Researcher: The chemical problem here is a surface of two characters. Greasy and aromatic side chains form one patch, a cluster of arginines crowds its edge, and a few acids sit close by. A binder has to bury the first and balance the charge of the second. The target is a cupin domain from Propionibacteriales, and the binder is a small helical protein.
Target sequence: MSEPVRVIREVELVASDPTSGMLRKKAFELPILWAGKVETQPGAISGWHHHDRNETSLYVVSGILRLEFDGGDGYLDAVAGDFIHVPAFTIHRESNPGDEPSVAVIAGPAAASPPSTSRTFPADQGPRRRV
Starting binder sequence: MTLEEFMKALDELGKEEITELELMRKFIRLLKEFMKDVESMEEAKSDYKELRKFIKSKDEFTEEDKERFLDALEYMFEQFERRQKAQ

The two are predicted to dock like this:
Amino acid sequence: MSEPVRVIREVELVASDPTSGMLRKKAFELPILWAGKVETQPGAISGWHHHDRNETSLYVVSGILRLEFDGGDGYLDAVAGDFIHVPAFTIHRESNPGDEPSVAVIAGPAAASPPSTSRTFPADQGPRRRV
Amino acid sequence: MTLEEFMKALDELGKEEITELELMRKFIRLLKEFMKDVESMEEAKSDYKELRKFIKSKDEFTEEDKERFLDALEYMFEQFERRQKAQ
Repeated sequence: MSEPVRVIREVELVASDPTSGMLRKKAFELPILWAGKVETQPGAISGWHHHDRNETSLYVVSGILRLEFDGGDGYLDAVAGDFIHVPAFTIHRESNPGDEPSVAVIAGPAAASPPSTSRTFPADQGPRRRV
Repeated sequence: MTLEEFMKALDELGKEEITELELMRKFIRLLKEFMKDVESMEEAKSDYKELRKFIKSKDEFTEEDKERFLDALEYMFEQFERRQKAQ
């Protein structure tokens, strides 16, 4: 069943589960596609996570968004105009190393909708129990 | 690495006392290294079948760990097959 073309106005964006220092808003969430916006305050850092098999794309509107990966051995900074591709099963975390808010658009498959679809690793989790 | 080497590495991983983050991080690294040496569709299909059986048989991993590992395994082999067909 096809749906009509829609414009989602900024005032219609729906706040989603916030992470400290990160304001996330959804524009839409469809069975196979979602899109939204995230504002990351200076100094804010997410937890380490991946999105399972769901790949994620971002476009930086303003500010700086830092992507750390591989346990912090590598990182890349994205600025306004840059695109970011996060491959499936890529353990990463985001942060804002700048002194102004970072604003980015996020889009991906519906199963990658943060944070309800992210697999975040708590820092204080003890060793895994053997079965 | 070879299939045998990968299976041995998974056995050693199952003995480690590490966090959930480190477990998944190490598994993904090992899987990516193994996938570098898979060269043919025939090899991929054989390896996938054998690895799926091997992972399911490991009592050292929780059922949740196995689910995560198998999902990653399936994805990596699916991507390999797509790349082979696109060439």

Modeller: One caution first: every structure and every verdict on binding here is computed, and nothing has been measured. The starting design is the first running best.

Researcher: The first variant carries I18Q, L21Y and E74Y. In the binder, I18 sits in a loop and pairs backbone to backbone with the target's R128. L21, on helix 2, lies against the target's W48, I91 and F121. E74, on helix 4, forms a salt bridge with the target's R53. True or false: these mutations make a weaker binder?

Modeller: True, it is predicted to be much weaker. The new side chains have no reliable placement, so there are no new contacts to read. E74Y does remove a negative charge that faces an arginine, which may hurt, but three mutations arrive together and none can be singled out. The starting design remains the running best.

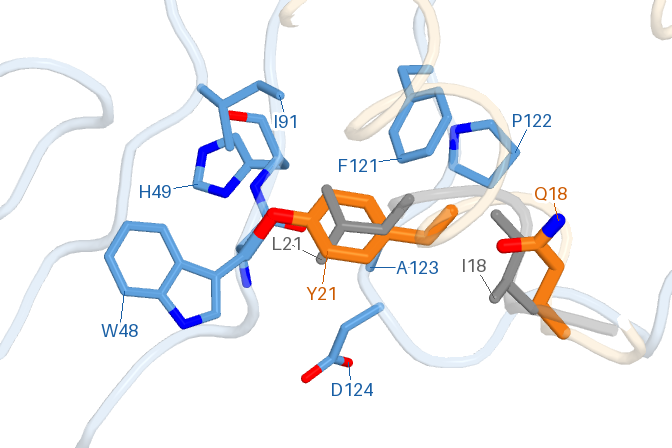
Close-up of I18Q and L21Y beside target residues W48, I91 and F121, with the old side chains gray, the new ones orange and the target blue. Throughout, dashed lines are the polar contacts of just the one model drawn; the description keeps to bonds found in a majority of the models.

Researcher: Next, E16D, E20Y and E74Y together. E16, in a loop, has no steady contact. E20, on helix 2, lies against the target's F121, Q125 and R128 and forms a salt bridge with R128. E74 again pairs with the target's R53. Is the predicted complex more or less stable?

Modeller: Less stable, by a plain margin. Again the placement is too uncertain to give contacts. Two acids that face arginines become neutral tyrosines, a plausible cause, though the variant can't divide the blame. The running best is unchanged.

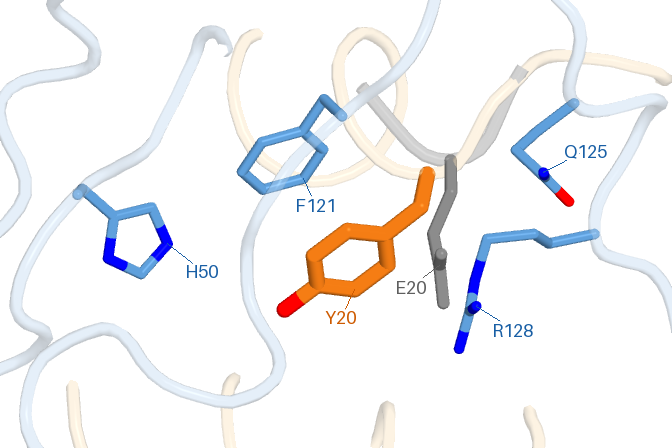
Close-up of E20Y with target residues F121, Q125 and R128.

Researcher: Now E60D alone. E60 is in the loop before helix 4 and only grazes the target's R130. What happens to predicted affinity?

Modeller: It holds steady. The backbone at D60 now hydrogen-bonds to the target's R129, while the binder's T62 loses its packing on the target's V131. The acid is shorter but keeps its charge, which may be why so little changes. The mutation isn't carried forward.

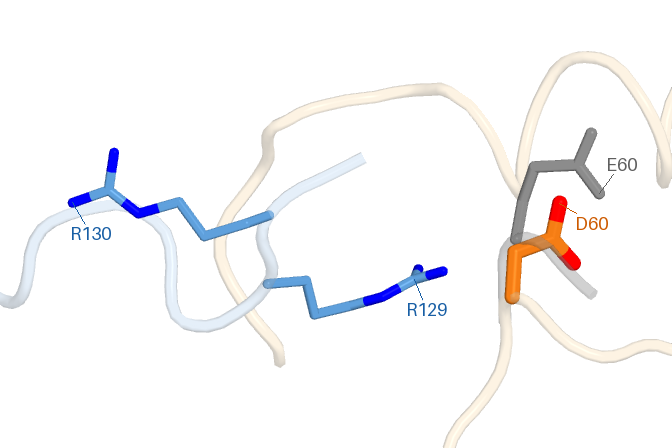
Close-up of E60D with target residues R129 and R130.

Researcher: Then F61Y, one position along the same loop, where F61 has no steady contact. True or false: it weakens the binder?

Modeller: False; predicted binding barely shifts. Y61 rests on the target's R129, but T62 again gives up V131. The ring is kept, so the change is probably a mild one. The starting design stays the running best.

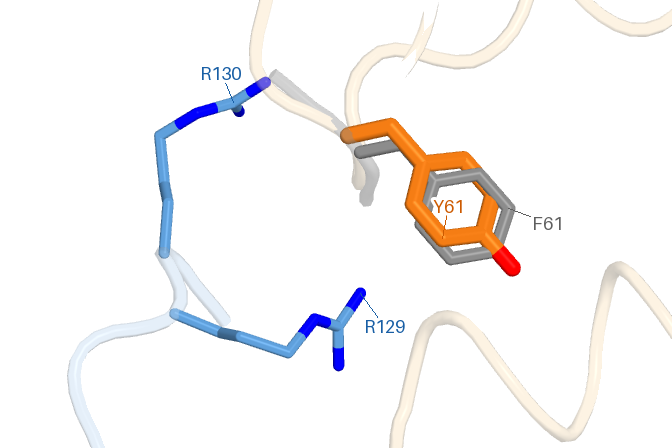
Close-up of F61Y with target residues R129 and R130.

Researcher: D65E, on helix 4: D65 packs against the target's R128 and forms a salt bridge with it. Would the complex be more or less stable?

Modeller: About equally stable, by prediction. E65 keeps the salt bridge, as its unchanged charge would suggest. Elsewhere the binder's R25 gains a salt bridge with the target's D70, and T62 loses V131. The mutation is set aside.

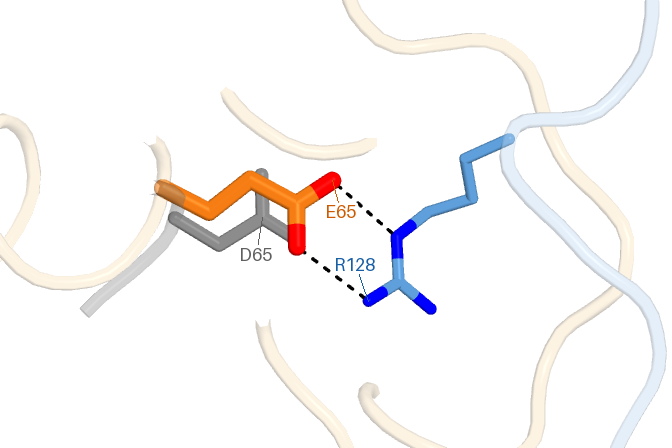
Close-up of D65E with target residue R128.

Researcher: A72M, also on helix 4. A72 is a small side chain against the target's F89. Describe the change in predicted affinity.

Modeller: Predicted affinity rises plainly. M72 still packs on F89, and its longer, greasy side chain probably covers more of that ring. R25 also pairs with the target's D70, and the binder's I28 reaches the target's I91. The R25 contact appeared with D65E too, without a gain, so it is unlikely to be the whole story. A72M enters the running best.

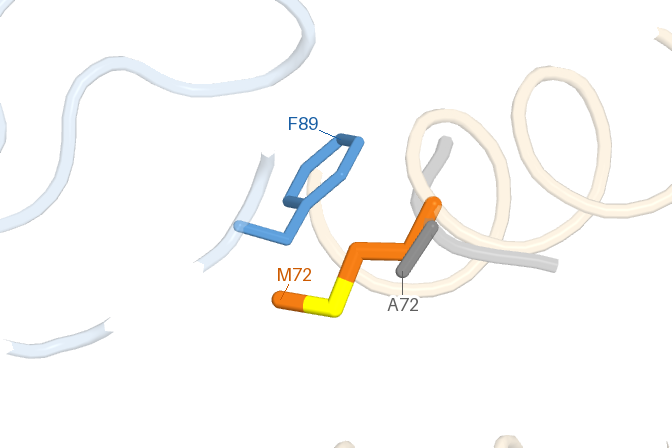
Close-up of A72M against target residue F89.

Researcher: On that background, I18L, E64V and Y75K. I18 holds its backbone pairing with the target's R128. E64, on helix 4, has a salt bridge with the target's R119. Y75, on the same helix, packs on the target's R53, A88 and F89 and hydrogen-bonds to E55. True or false: a weaker binder?

Modeller: True, much weaker by prediction. No new contacts can be read with confidence. Y75K swaps an aromatic ring for a positive charge near the target's R53, and E64V drops an acid near R119; both look unfavorable, but neither is tested alone. The running best keeps only A72M.

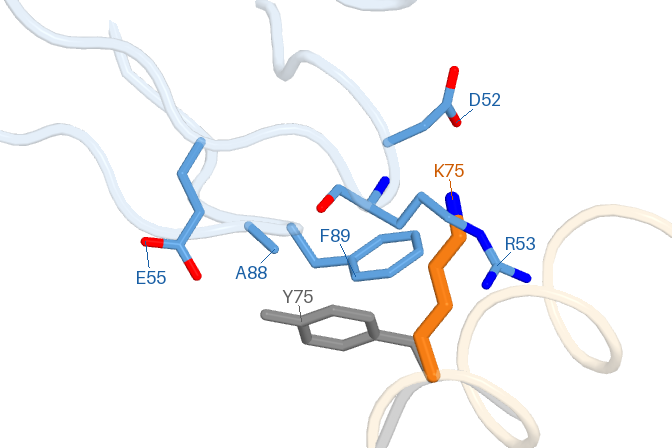
Close-up of Y75K, laid onto the earlier design's pose, with target residues R53, E55, A88 and F89.

Researcher: T19L, L21W and D71V next. T19, in the loop, brushes the target's Q125, G126, P127 and R128. L21 fills its place against W48, I91 and F121. D71, on helix 4, forms a salt bridge with the target's R53, though the target's D52 is close by. More or less stable?

Modeller: Far less stable, as predicted. The new side chains can't be placed reliably. Tryptophan is greasy but much bulkier than leucine, so it may not fit; with three mutations at once, that stays a guess. Nothing is carried forward.

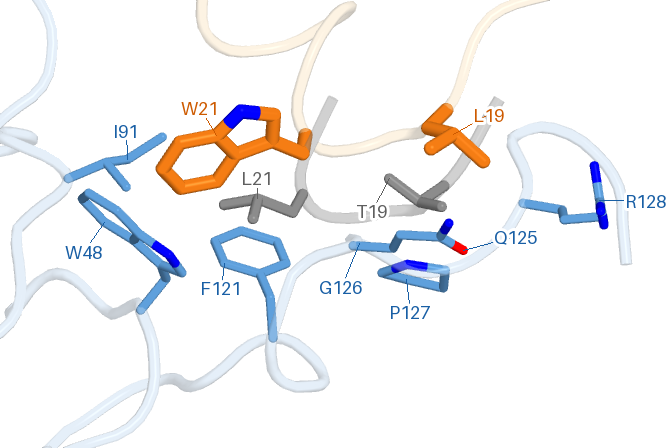
Close-up of T19L and L21W with target residues W48, I91, F121 and Q125.

Researcher: R25I, R68Q and M76F. R25, on helix 2, now has its salt bridge with the target's D70. R68, on helix 4, pairs with the target's D52 but sits near R119, a like charge. M76, on helix 4, has no steady contact. How does predicted affinity change?

Modeller: It rises plainly. I25 packs on the target's I91, Q68 hydrogen-bonds to R119, and F76 just grazes F89. The binder's R29 now bonds to the backbone of D70 and forms a salt bridge with D73. Removing a positive charge beside R119 may help, but the gain belongs to the group. All three mutations join the running best.

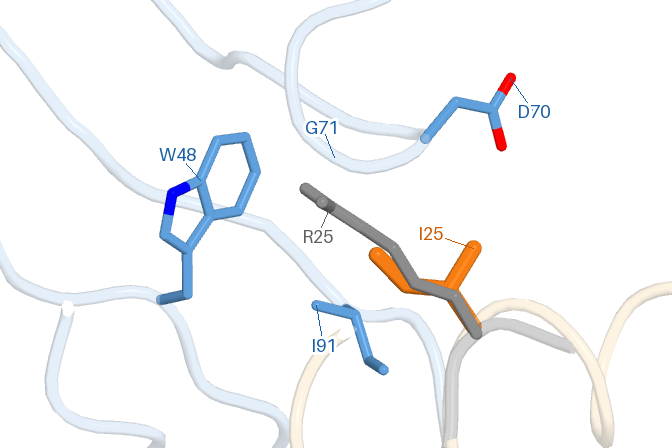
Close-up of R25I with target residues D70 and I91.

Researcher: E17P, I28L and R29K. E17, in the loop, grazes the target's P127. I28, on helix 2, packs on I91. R29 has the D70 and D73 contacts just described. True or false: this weakens the binder?

Modeller: False; predicted binding hardly moves. P17 still grazes P127, L28 packs on the target's F89 instead of I91, and K29 only skims D70. L21 also loses I91. Losses and gains may offset each other, but the contacts don't show how. The running best stands.

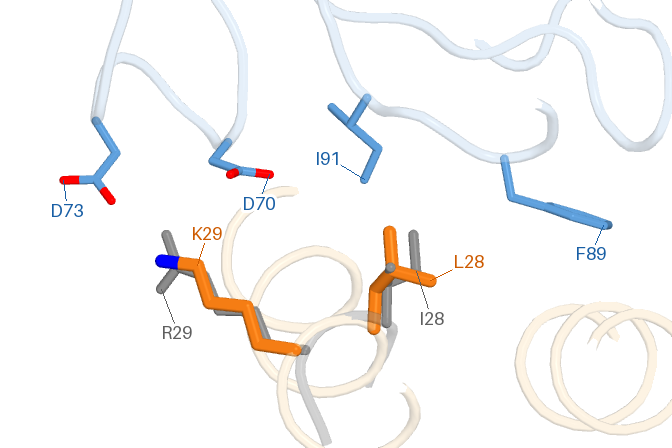
Close-up of I28L and R29K with target residues D70, D73, F89 and I91.

Researcher: L21T by itself, with L21 packed on the target's W48, I91 and F121. More or less stable?

Modeller: Far less stable, by prediction, and here a single mutation is responsible. T21 has no reliable placement. Threonine is smaller and more polar than leucine, so it probably covers the greasy patch poorly. L21 stays.

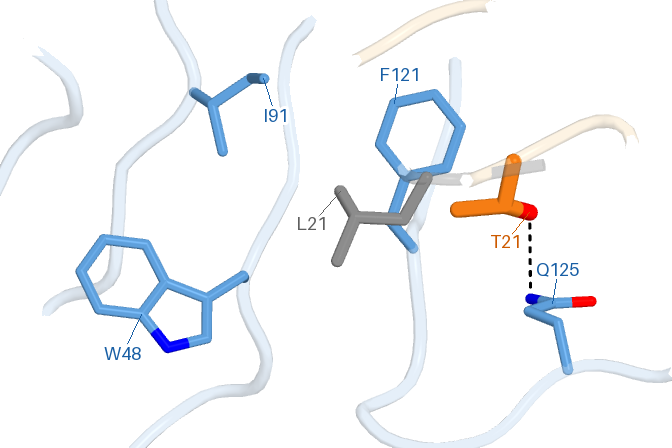
Close-up of L21T with target residues W48, I91 and F121.

Researcher: I18F, L23R and E78D. I18 keeps its backbone pairing with R128, L23 on helix 2 packs on R128, and E78 on helix 4 forms a salt bridge with the target's R53. What happens to predicted affinity?

Modeller: It falls sharply. The binder shifts on the target, and none of the three new residues keeps a steady contact. T19 and L21 move onto Q125, L21 also touches G126, and R29 loses D70 and D73. L23R puts a positive charge where the target already has R128, a possible cause, but it isn't isolated. The running best is unchanged.

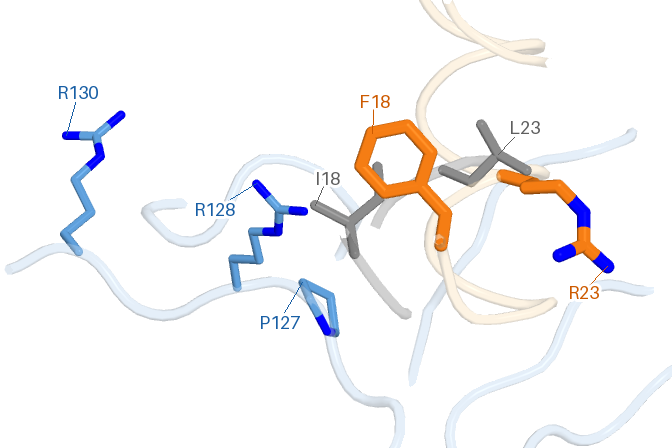
Close-up of I18F and L23R with target residues P127, R128 and R130.

Researcher: E60D again, now on the improved background, where the backbone at E60 hydrogen-bonds to the target's R130. True or false: a weaker binder?

Modeller: False; predicted binding is about the same. The backbone bond moves to R128, and G14 adds another to R128. Because the backbone makes this contact, the side chain may matter little. E60 stays.

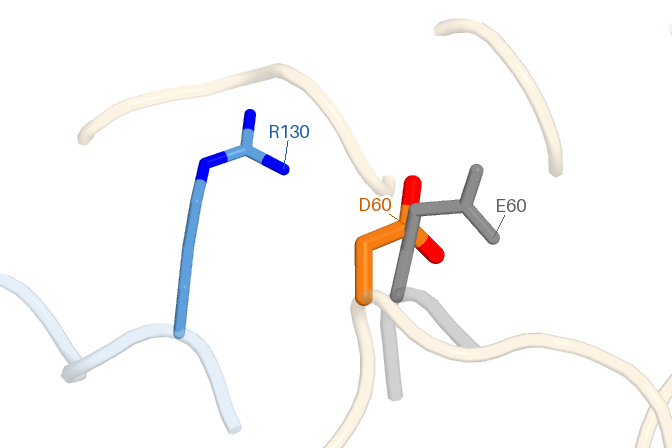
Close-up of E60D with target residue R130.

Researcher: I28L, E64D and D65E together. I28 packs on I91, E64 now hardly reaches the target's R119, and D65 has its salt bridge with R128. More or less stable?

Modeller: More stable, plainly so, in the prediction. L28 packs on both F89 and I91, D64 forms a salt bridge with R119, and E65 keeps its own with R128. G14 adds a backbone bond to R128. Better greasy cover and a restored charge pair are likely reasons, though the shares can't be separated. All three enter the running best.

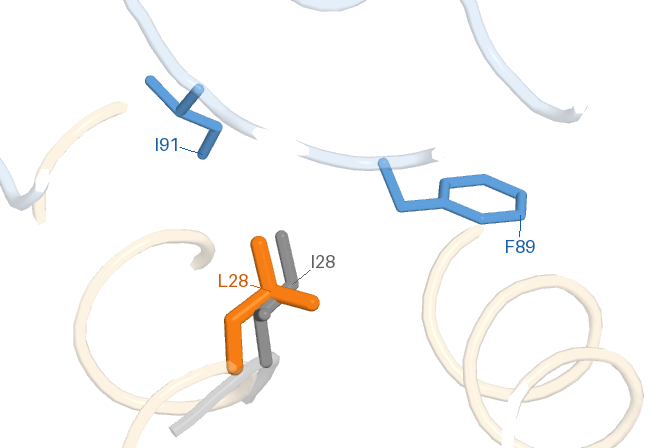
Close-up of I28L with target residues F89 and I91.

Researcher: F61M, with F61 now packed on the target's R128. Describe the change in predicted affinity.

Modeller: It holds steady. M61 lightly touches R128 and V131, and the backbone of E16 gains a bond to R128. One greasy side chain replaces another, which may explain the small effect. F61 stays.

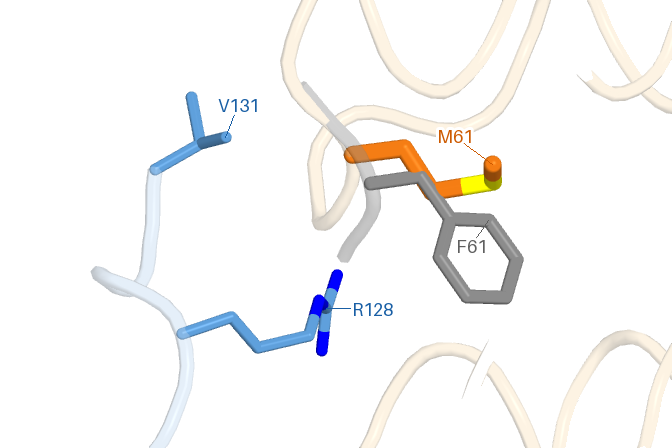
Close-up of F61M with target residues R128 and V131.

Researcher: M72Q, at the position facing the target's F89. True or false: it weakens the binder?

Modeller: True, it is predicted to be much weaker. Q72 still packs on F89, and D71 comes close to the target's D52, a like charge. The contacts alone hardly explain so large a drop; a polar side chain against an aromatic ring is the likeliest reason. M72 stays.

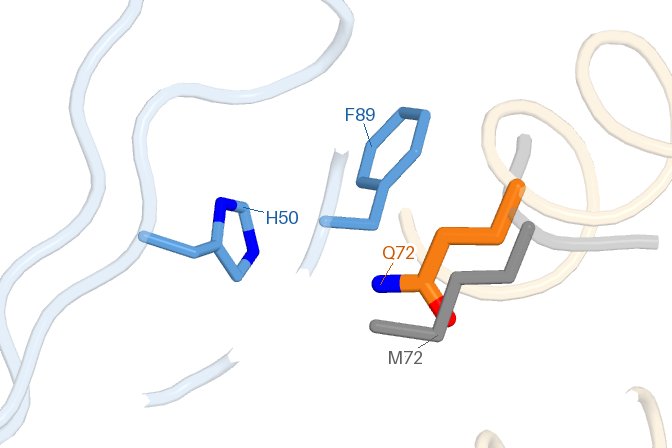
Close-up of M72Q against target residue F89.

Researcher: L21Y, R29N and Q68Y. L21 packs on W48 and F121, R29 bonds to the backbone of D70 and forms salt bridges with D70 and D73, and Q68 packs on R119. More or less stable?

Modeller: Far less stable, by prediction, with no trustworthy new contacts. R29N removes a positive charge that faces two acids, which may contribute, but the three mutations can't be told apart. The running best is kept.

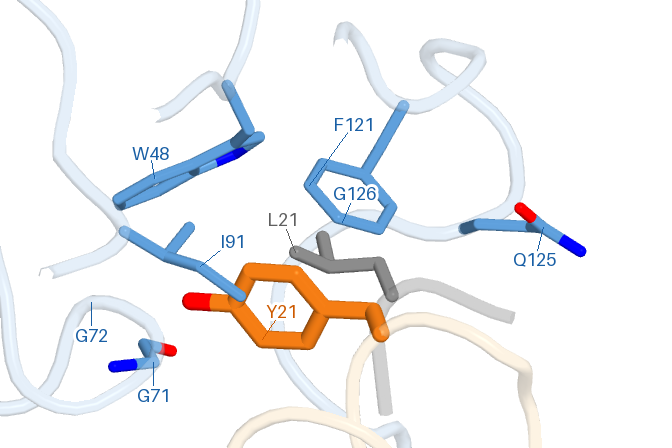
Close-up of L21Y with target residues W48, I91 and F121.

Researcher: So which design ends up in front?

Modeller: The one carrying R25I, I28L, E64D, D65E, R68Q, A72M and M76F. It is predicted to bind far better than the starting design.
Final binder sequence: MTLEEFMKALDELGKEEITELELMIKFLRLLKEFMKDVESMEEAKSDYKELRKFIKSKDEFTEDEKEQFLDMLEYFFEQFERRQKAQ

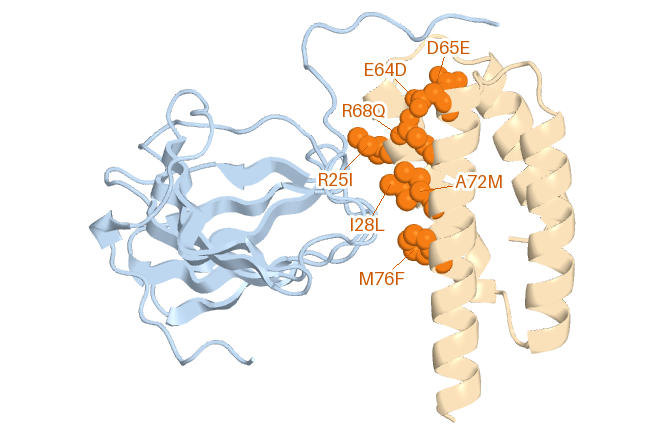
The whole final complex, with the target pale blue, the binder pale orange and the side chains that differ from the start as orange spheres.

Researcher: What does this target want from a binder?

Modeller: The predictions favor a greasy core ringed by acids. L21, M24, I25, L28, M72 and Y75 cover the target's W48, A88, F89, I91 and F121. Position 21 wants leucine: threonine alone is costly, while tyrosine and tryptophan fail only in company, so the case against them is weaker. Position 72 wants a long, greasy side chain: methionine beats alanine, and glutamine is much worse than methionine.

Around that core, acids suit the arginines: E20 and D64 face R119, E65 faces R128, and E74 and E78 face R53. At 65, either acid serves. R29 is the useful exception, since it meets the target's D70 and D73. The loop at I18 and E60 contributes through its backbone, and positions 60 and 61 tolerate the modest changes tried.

What to avoid is a polar side chain in the greasy core and, more tentatively, a new positive charge beside the arginines or the loss of an acid that pairs with one. Those last two cautions rest on variants with several mutations, so each deserves a test of its own.